The target is the UPF0102 protein AKJ29_16375 from Paracoccaceae.

Target sequence: MSGKTSYLAGIAAENAVSVDYAQKGHDIAARRWRGKGGEIDLVAKDGDGFIFIEVKKARDFARAAERLTKRQLFRIYNAASEFVAQQPKGMLTPIRIDVALVNQFGERKIIENVSAY

Starting minibinder sequence: SEREEYLIKLVSRLVETYSIEELRAIVRRGQELLADAIKAGDEDAYGDIGIIIVYLAAELPPEQ

Co-folded model of the target and the binder:
């Protein structure tokens, strides 16, 4: 029952976030990109570099934020590194990691620059 | 986990202790320290700082 509903809600949240980034001029380069070390929810272009976006949804922003763990943060960073290693400039490609929080009303709060570059 | 539970409690104390303006400064300082931790290869500091930034920023109203 809740598995299908959670899946559809997750897709809707990711779609809303992708629109937010596109409206800021960041075209989407990939969705649910899978590397050996993990999956990236959204990848958006940022000039010569990329923004790697983790989407977290819960009843409110604080509960959504708390779904992020240290283990997941390392997984996202490793997957982002893997993604840029495949780009022409390799590891010289600028990386930015953002966390997009989505509440029960579909409102978004973007926490930018959660990782260096 | 026990570490995330500790960090949740730490963030709660920060929110109760500091003004919104001070908390924003803490988030910005955290972002600077995050860059330093990555350069130093300090994975434990990187993970903790990253989580604190996200948990704390989630409590703050929009800057704009």

All structures here are predicted, and every verdict on binding is computed from them rather than measured.

## Round 1: Positions 46 and 51

On helix 3 of the starting binder, Tyr46 rests against the target's Phe74 and Tyr77, and Ile51 against its Leu68, Thr69 and Lys70. How would you describe the impact of Y46F/I51L on binding?

Prediction: Strongly positive, most likely. Phe46 keeps both aromatic partners and adds the target's Leu73, while Leu51 keeps the same neighbours. Dropping the hydroxyl may suit this hydrophobic patch, though neither substitution can be credited alone. This variant becomes the baseline, the design that subsequent variants are built on and compared with.

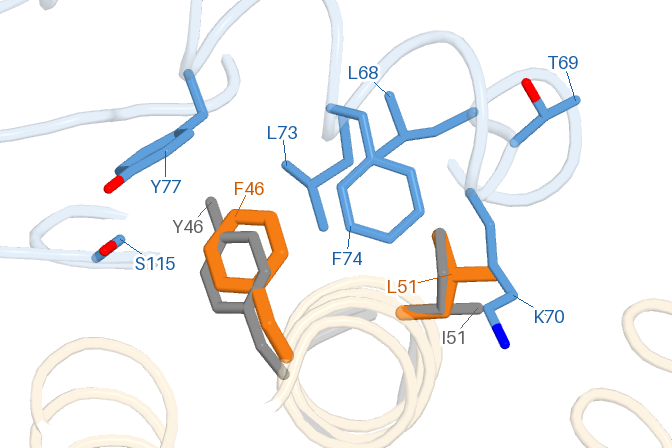
Y46F/I51L, with old side chains in gray, new ones in orange and target residues, including Leu68, Leu73, Phe74 and Tyr77, in blue. Each close-up shows one of several predicted models, with close polar atoms joined by dashes; only those that persist from model to model count as bonds in the text.

## Round 2: Position 53

Ile53, on binder helix 3, only grazes the target's Ile111 and Val114. Is I53V a neutral change as far as binding goes?

Prediction: Yes, neutral. Valine makes no lasting contact with the target, but there was probably little to lose. The baseline keeps Ile53.

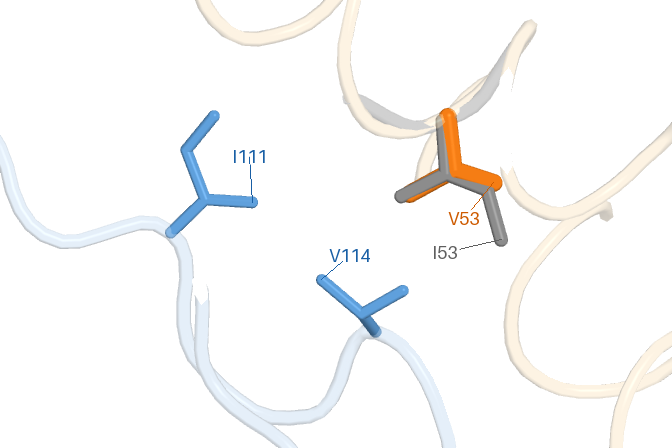
I53V beside the target's Ile111 and Val114.

## Round 3: Position 59

Glu59, at the end of binder helix 3, lightly brushes the target's Ala62 and Lys109. With E59R, is binding tightened or loosened?

Prediction: Tightened, by the look of it. Arg59 touches the same residues just as lightly, and the backbone of binder Ala57 regains a hydrogen bond to target Lys109 that was lost in round 1. A positive charge may be more welcome near the target's Glu66, although no salt bridge to it appears here. E59R joins the baseline.

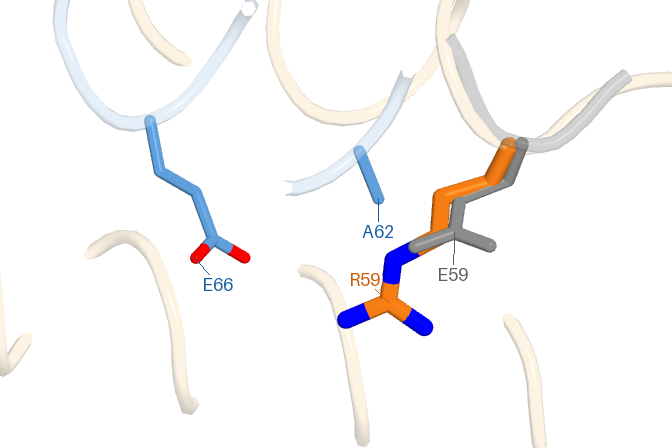
E59R with the target's Ala62 and Glu66.

## Round 4: Positions 4 and 57

Glu4, on binder helix 1, lies against the target's Thr69 and hydrogen-bonds to its Lys70 backbone. Binder Ala57, on helix 3, contacts target Ile111 and bonds through its backbone to Lys109. Can E4T/A57L be regarded as beneficial for engaging the target?

Prediction: No, it is detrimental. Thr4 loses the hydrogen bond and hardly reaches Thr69, while Leu57 finds no new partners. Either the shorter reach at 4 or the added bulk at 57 could be responsible. Neither is kept.

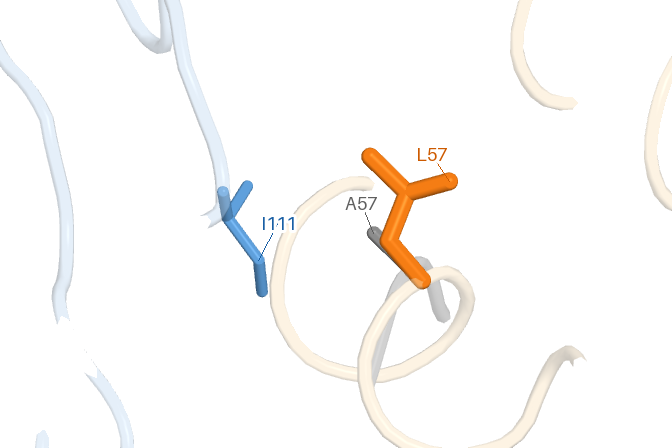
A57L next to the target's Ile111.

## Round 5: Position 54

Val54, on binder helix 3, nestles among the target's Ala65, Leu68, Val99 and Val114. If you tried V54Y, what outcome for binding would you anticipate?

Prediction: A steep decline. The binder can no longer be placed reliably on the target. A hydrophobic pocket that fits valine probably has no room for a phenol ring. Val54 stays.

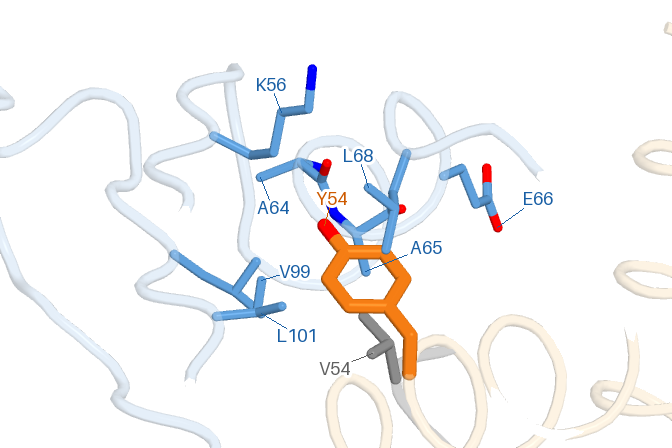
V54Y laid onto the earlier design's pose, among target residues including Ala65, Leu68, Val99 and Leu101.

## Round 6: Position 8

Ile8, on binder helix 1, leans on the target's Glu66. True or false: I8H would cost the binder some of its binding.

Prediction: True, and the loss is large. His8 still lies against Glu66 and even hydrogen-bonds to it, so the contacts do not explain the result. Isoleucine may better support the binder's own helix packing, and it is retained.

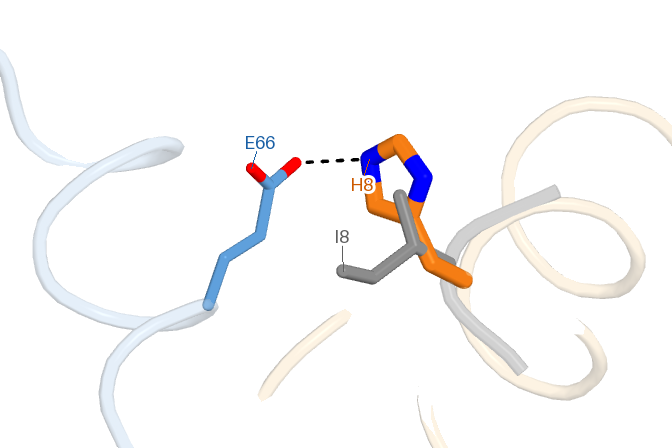
I8H beside the target's Glu66.

## Round 7: Positions 43 and 54

On binder helix 3, Glu43 contacts the target's Phe74, and Val54 fills the pocket lined by its Ala65, Leu68, Val99 and Val114. How would you describe the impact of E43V/V54Y on binding?

Prediction: Strongly negative, most likely. The modelled complex is too uncertain for its contacts to be read. V54Y did the same alone, so it probably suffices to explain the drop, and E43V offers no rescue. The baseline stands.

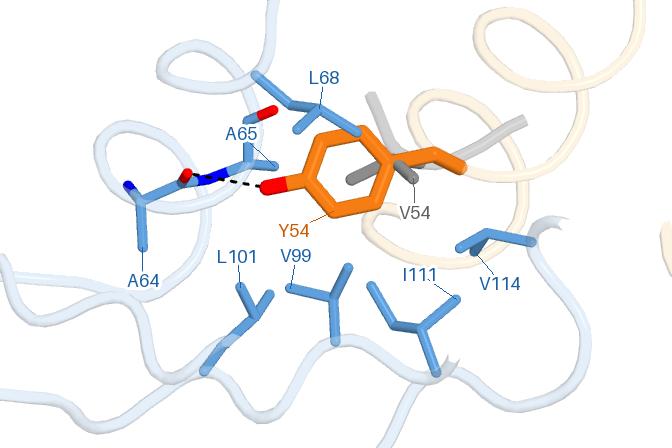
V54Y with target residues including Ala65, Leu68, Val99, Ile111 and Val114.

## Round 8: Position 50

Gly50, midway along binder helix 3, makes glancing contact with the target's Leu73 and Val114. Is G50S neutral as far as binding goes?

Prediction: No, it's detrimental. Ser50 adds a hydrogen bond to the target's Val114 backbone, but that may not repay the cost of fitting a polar side chain into a close approach between the proteins. Glycine remains.

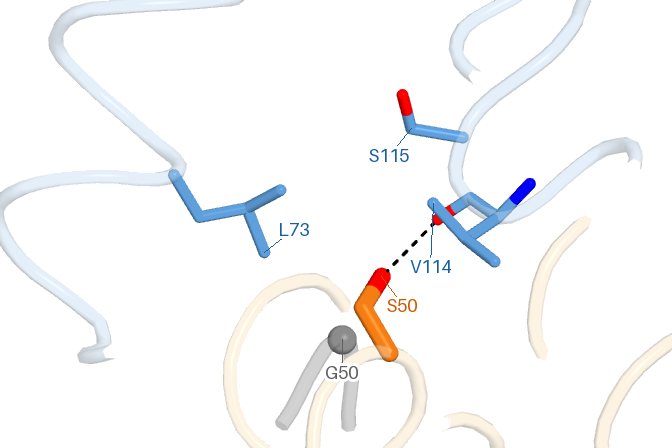
G50S near the target's Leu73, Val114 and Ser115.

## Round 9: Position 48

Asp48, on binder helix 3, forms a salt bridge with the target's Lys70. With D48P, is binding tightened or loosened?

Prediction: Seemingly neither. Pro48 rests against Lys70, and the salt bridges from both binder Asp48 and Asp44 disappear. These charge pairs may be worth little, as is common near solvent, or the new packing may offset their loss. The baseline keeps Asp48.

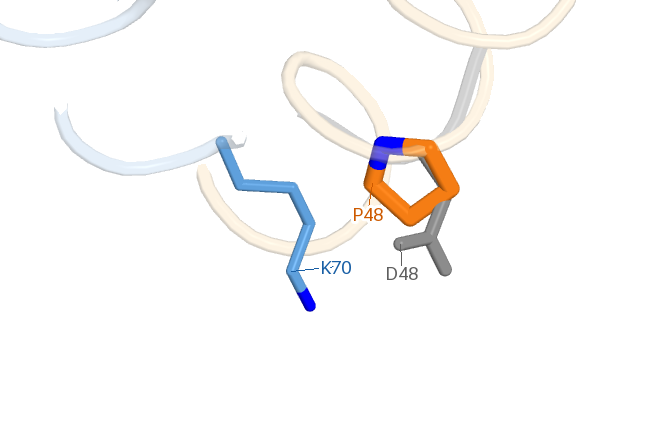
D48P beside the target's Lys70.

## Round 10: Position 51

Leu51, on binder helix 3, lies along the target's Leu68, Thr69 and Lys70. Can L51W be regarded as beneficial for engaging the target?

Prediction: No, it is severely detrimental. No dependable bound arrangement emerges. The site accommodates both isoleucine and leucine, so tryptophan's rigid double ring is probably too large. Leu51 is retained.

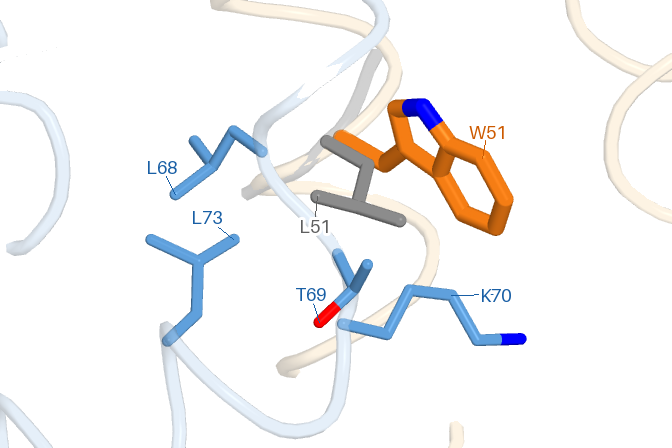
L51W with the target's Leu68, Thr69, Lys70 and Leu73.

## Round 11: Positions 34 and 47

Leu34, on binder helix 2, sits against the target's Val114 and Ser115, while Gly47, on helix 3, skims its Lys70 and Leu73. If you tried L34K/G47S, what would you anticipate for binding?

Prediction: A large decline. Lys34 trades the Val114 contact for a hydrogen bond to the target's Asn113 backbone, and Ser47 presses on target Lys70 and Phe74. Binder Phe46 loses touch with the target's Leu73 and Tyr77. Disturbed hydrophobic packing is a plausible cause, but the blame cannot be divided between the substitutions. Both are dropped.

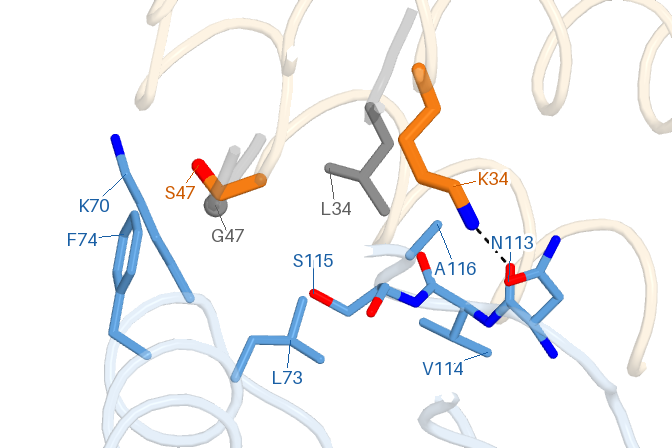
L34K/G47S among target residues including Lys70, Phe74, Asn113, Val114 and Ser115.

## Round 12: Position 47

Binder Gly47, with no side chain, only just meets the target's Lys70 and Leu73. True or false: G47D would cost the binder some of its binding.

Prediction: True, much is lost. Asp47 gains a salt bridge to target Lys70 and a hydrogen bond to Tyr117, yet binder Ile38 and Glu43 lose their packing against the target's Tyr117 and Phe74, respectively. A side chain here may push neighbouring contacts apart, which would also fit round 11. Gly47 stays.

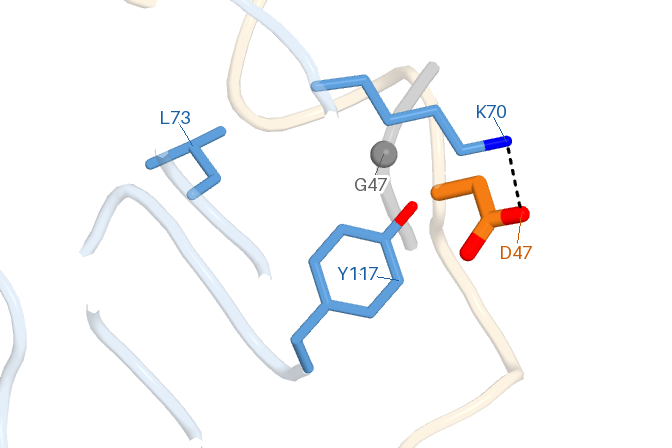
G47D with the target's Lys70, Leu73 and Tyr117.

## Round 13: Position 34

Binder Leu34 reaches from helix 2 to the target's Val114 and Ser115. How would you describe the impact of L34M on binding?

Prediction: Positive, most likely. Met34 itself touches both residues more lightly, but binder Ile53 now settles against the target's Val114. The benefit may be indirect, with flexible, nonpolar methionine letting nearby side chains fit better. L34M enters the baseline.

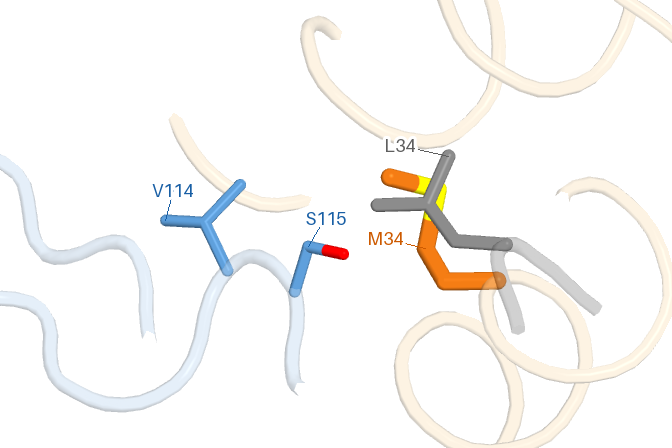
L34M beside the target's Val114 and Ser115.

## Round 14: Position 43

Glu43, early in binder helix 3, rests on the target's Phe74. Is E43L a neutral change for binding?

Prediction: Yes, neutral. Leu43 lies against the target's Tyr77 instead, and exchanging one aromatic neighbour for another seems an even trade. The baseline is unchanged.

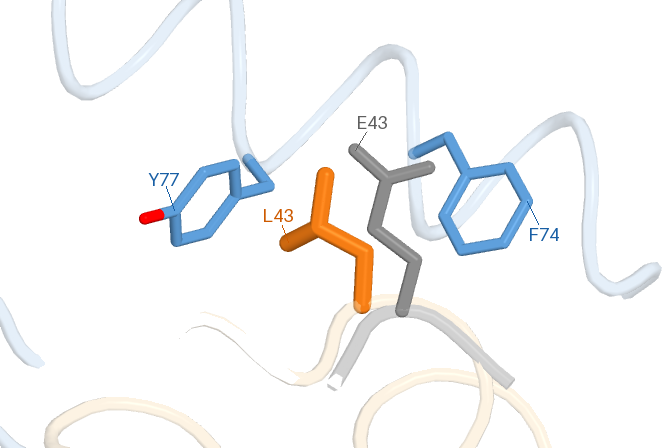
E43L with the target's Phe74 and Tyr77.

## Round 15: Positions 16 and 53

Glu16, on binder helix 1, has no regular partner on the target, while binder Ile53 now contacts target Val114. With E16K/I53V, is binding tightened or loosened?

Prediction: Seemingly neither. Lys16 also stays out of the interface, and Val53 only grazes Val114. As in round 2, isoleucine's extra carbon appears dispensable. Neither substitution is carried forward.

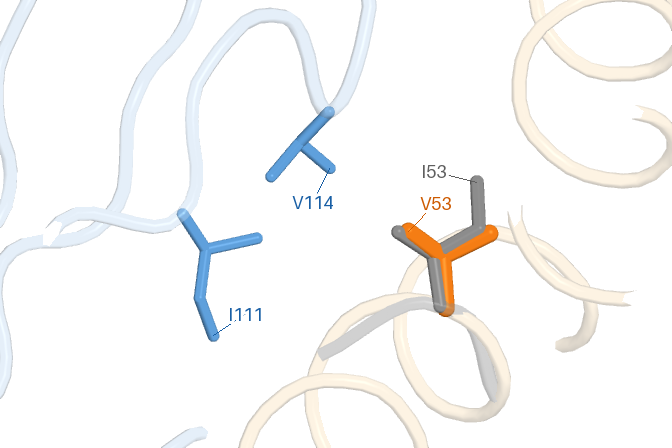
I53V near the target's Ile111 and Val114.

## Round 16: Position 55

Tyr55, on binder helix 3, covers the target's Ala65 and Glu66 and hydrogen-bonds to its Leu68 backbone. Can Y55E be regarded as beneficial for engaging the target?

Prediction: No, it is detrimental. Glu55 still touches Ala65 and Glu66, but its hydrogen bond goes to the Glu66 backbone, and the two negative charges sit close together. Repulsion, along with the loss of the ring and the Leu68 bond, probably accounts for the decline. Tyr55 is kept.

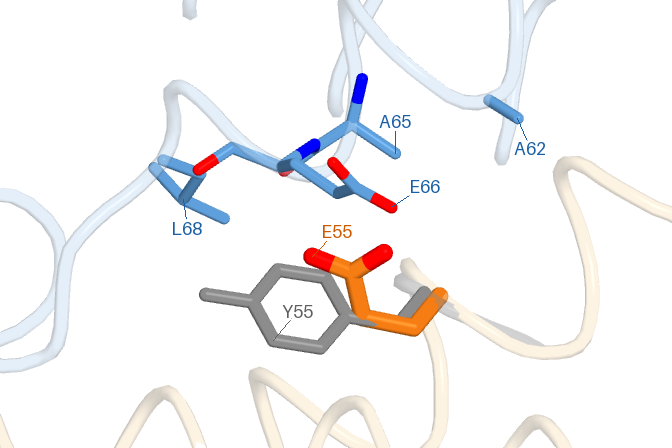
Y55E with the target's Ala62, Ala65, Glu66 and Leu68.

## Round 17: Position 58

Ala58, late in binder helix 3, hydrogen-bonds through its backbone to the target's Lys109. If you tried A58E, what outcome for binding would you anticipate?

Prediction: A decline. Glu58 keeps that bond, reaches the target's Phe61, Ala62, Ala65 and Leu101, and hydrogen-bonds to its Ala62 backbone. Stripping water from a carboxylate in such nonpolar surroundings probably costs more than the contacts return. The baseline keeps alanine.

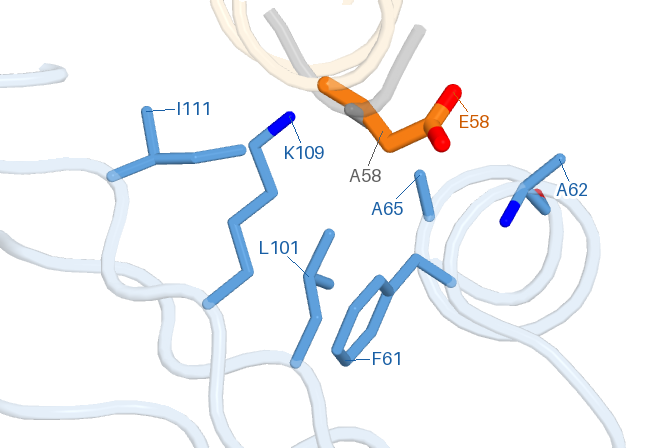
A58E among target residues including Phe61, Ala62, Ala65, Leu101 and Lys109.

## Round 18: Positions 12 and 62

Neither Ser12, on binder helix 1, nor Pro62, in the binder's terminal loop, touches the target consistently. True or false: S12A/P62D would cost the binder some of its binding.

Prediction: False; binding is retained at about the same level. Ala12 stays clear of the target. Asp62 forms a salt bridge with target Lys109, but binder Ala58 loses its backbone bond to that lysine, so one interaction may simply replace another. The baseline stands.

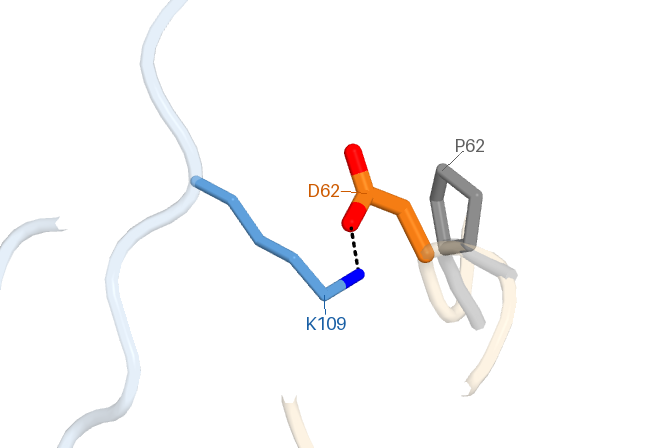
P62D beside the target's Lys109.

## Round 19: Position 58 again

Binder Ala58 engages the target through its backbone bond to Lys109. How would you describe the impact of A58I on binding?

Prediction: Strongly negative, most likely. Ile58 presses against the target's Ala62, Ala65 and Lys109 but loses the backbone bond, and binder Tyr55 loses its hold on target Glu66 and Leu68. Since charged and nonpolar replacements both fare worse, size is probably the shared problem. Ala58 stays.

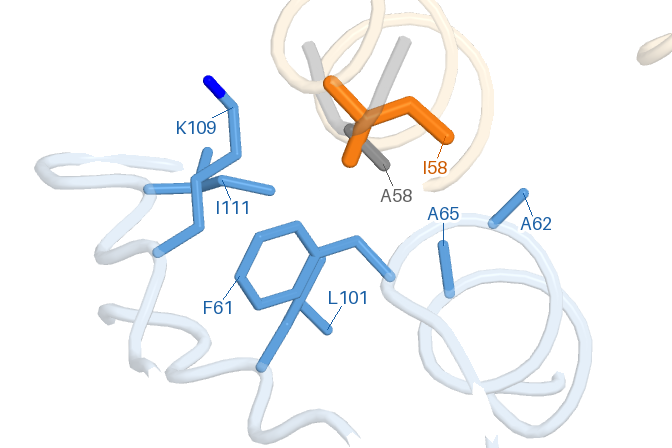
A58I among target residues including Phe61, Ala62, Ala65 and Lys109.

## What does this target want from a binder?

The best design in the series is the round 13 baseline, L34M/Y46F/I51L/E59R, which is predicted to bind far better than the start and has a confidently modelled interface.

Final sequence: SEREEYLIKLVSRLVETYSIEELRAIVRRGQELMADAIKAGDEDAFGDIGLIIVYLAARLPPEQ

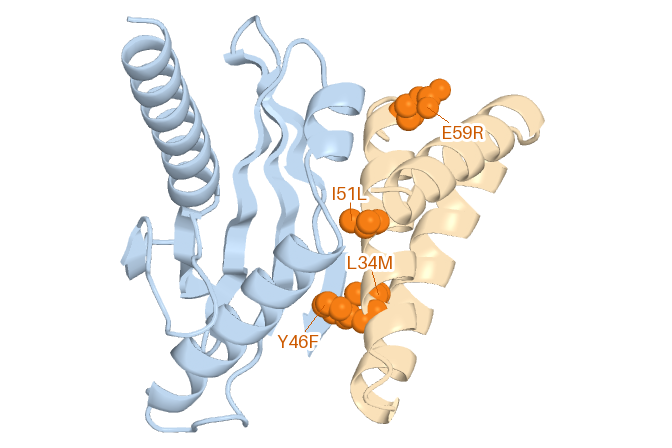
The whole final complex, with the target in pale blue, the binder in pale orange and side chains that differ from the start as orange spheres.

The predictions favor a closely fitted hydrophobic face on binder helix 3. Phe46 meets the target's Leu73, Phe74 and Tyr77, Leu51 follows its Leu68 to Lys70 stretch, and compact Val54 fills the pocket around its Leu68 and Val99. Binder Tyr55 supplies a ring and a hydrogen bond to the target's backbone. Among these, the binder does best with very small residues: glycine at 47 and 50, and alanine at 58.

Around that face, the models prefer methionine at binder position 34, arginine over glutamate at 59 and isoleucine over histidine at 8. Binder Glu4 and Gln31 hydrogen-bond to the target's backbone, while the binder's backbone at 58 and 60 holds target Lys109. The neutral substitutions at binder positions 12, 16, 43, 48, 53 and 62 suggest some freedom there.

The predictions disfavor large aromatics at binder positions 51 and 54, added bulk at 47, 50 and 58, and negative charge close to the target's Glu66. They favor preserving the snug nonpolar fit over adding a hydrogen bond or salt bridge at its expense.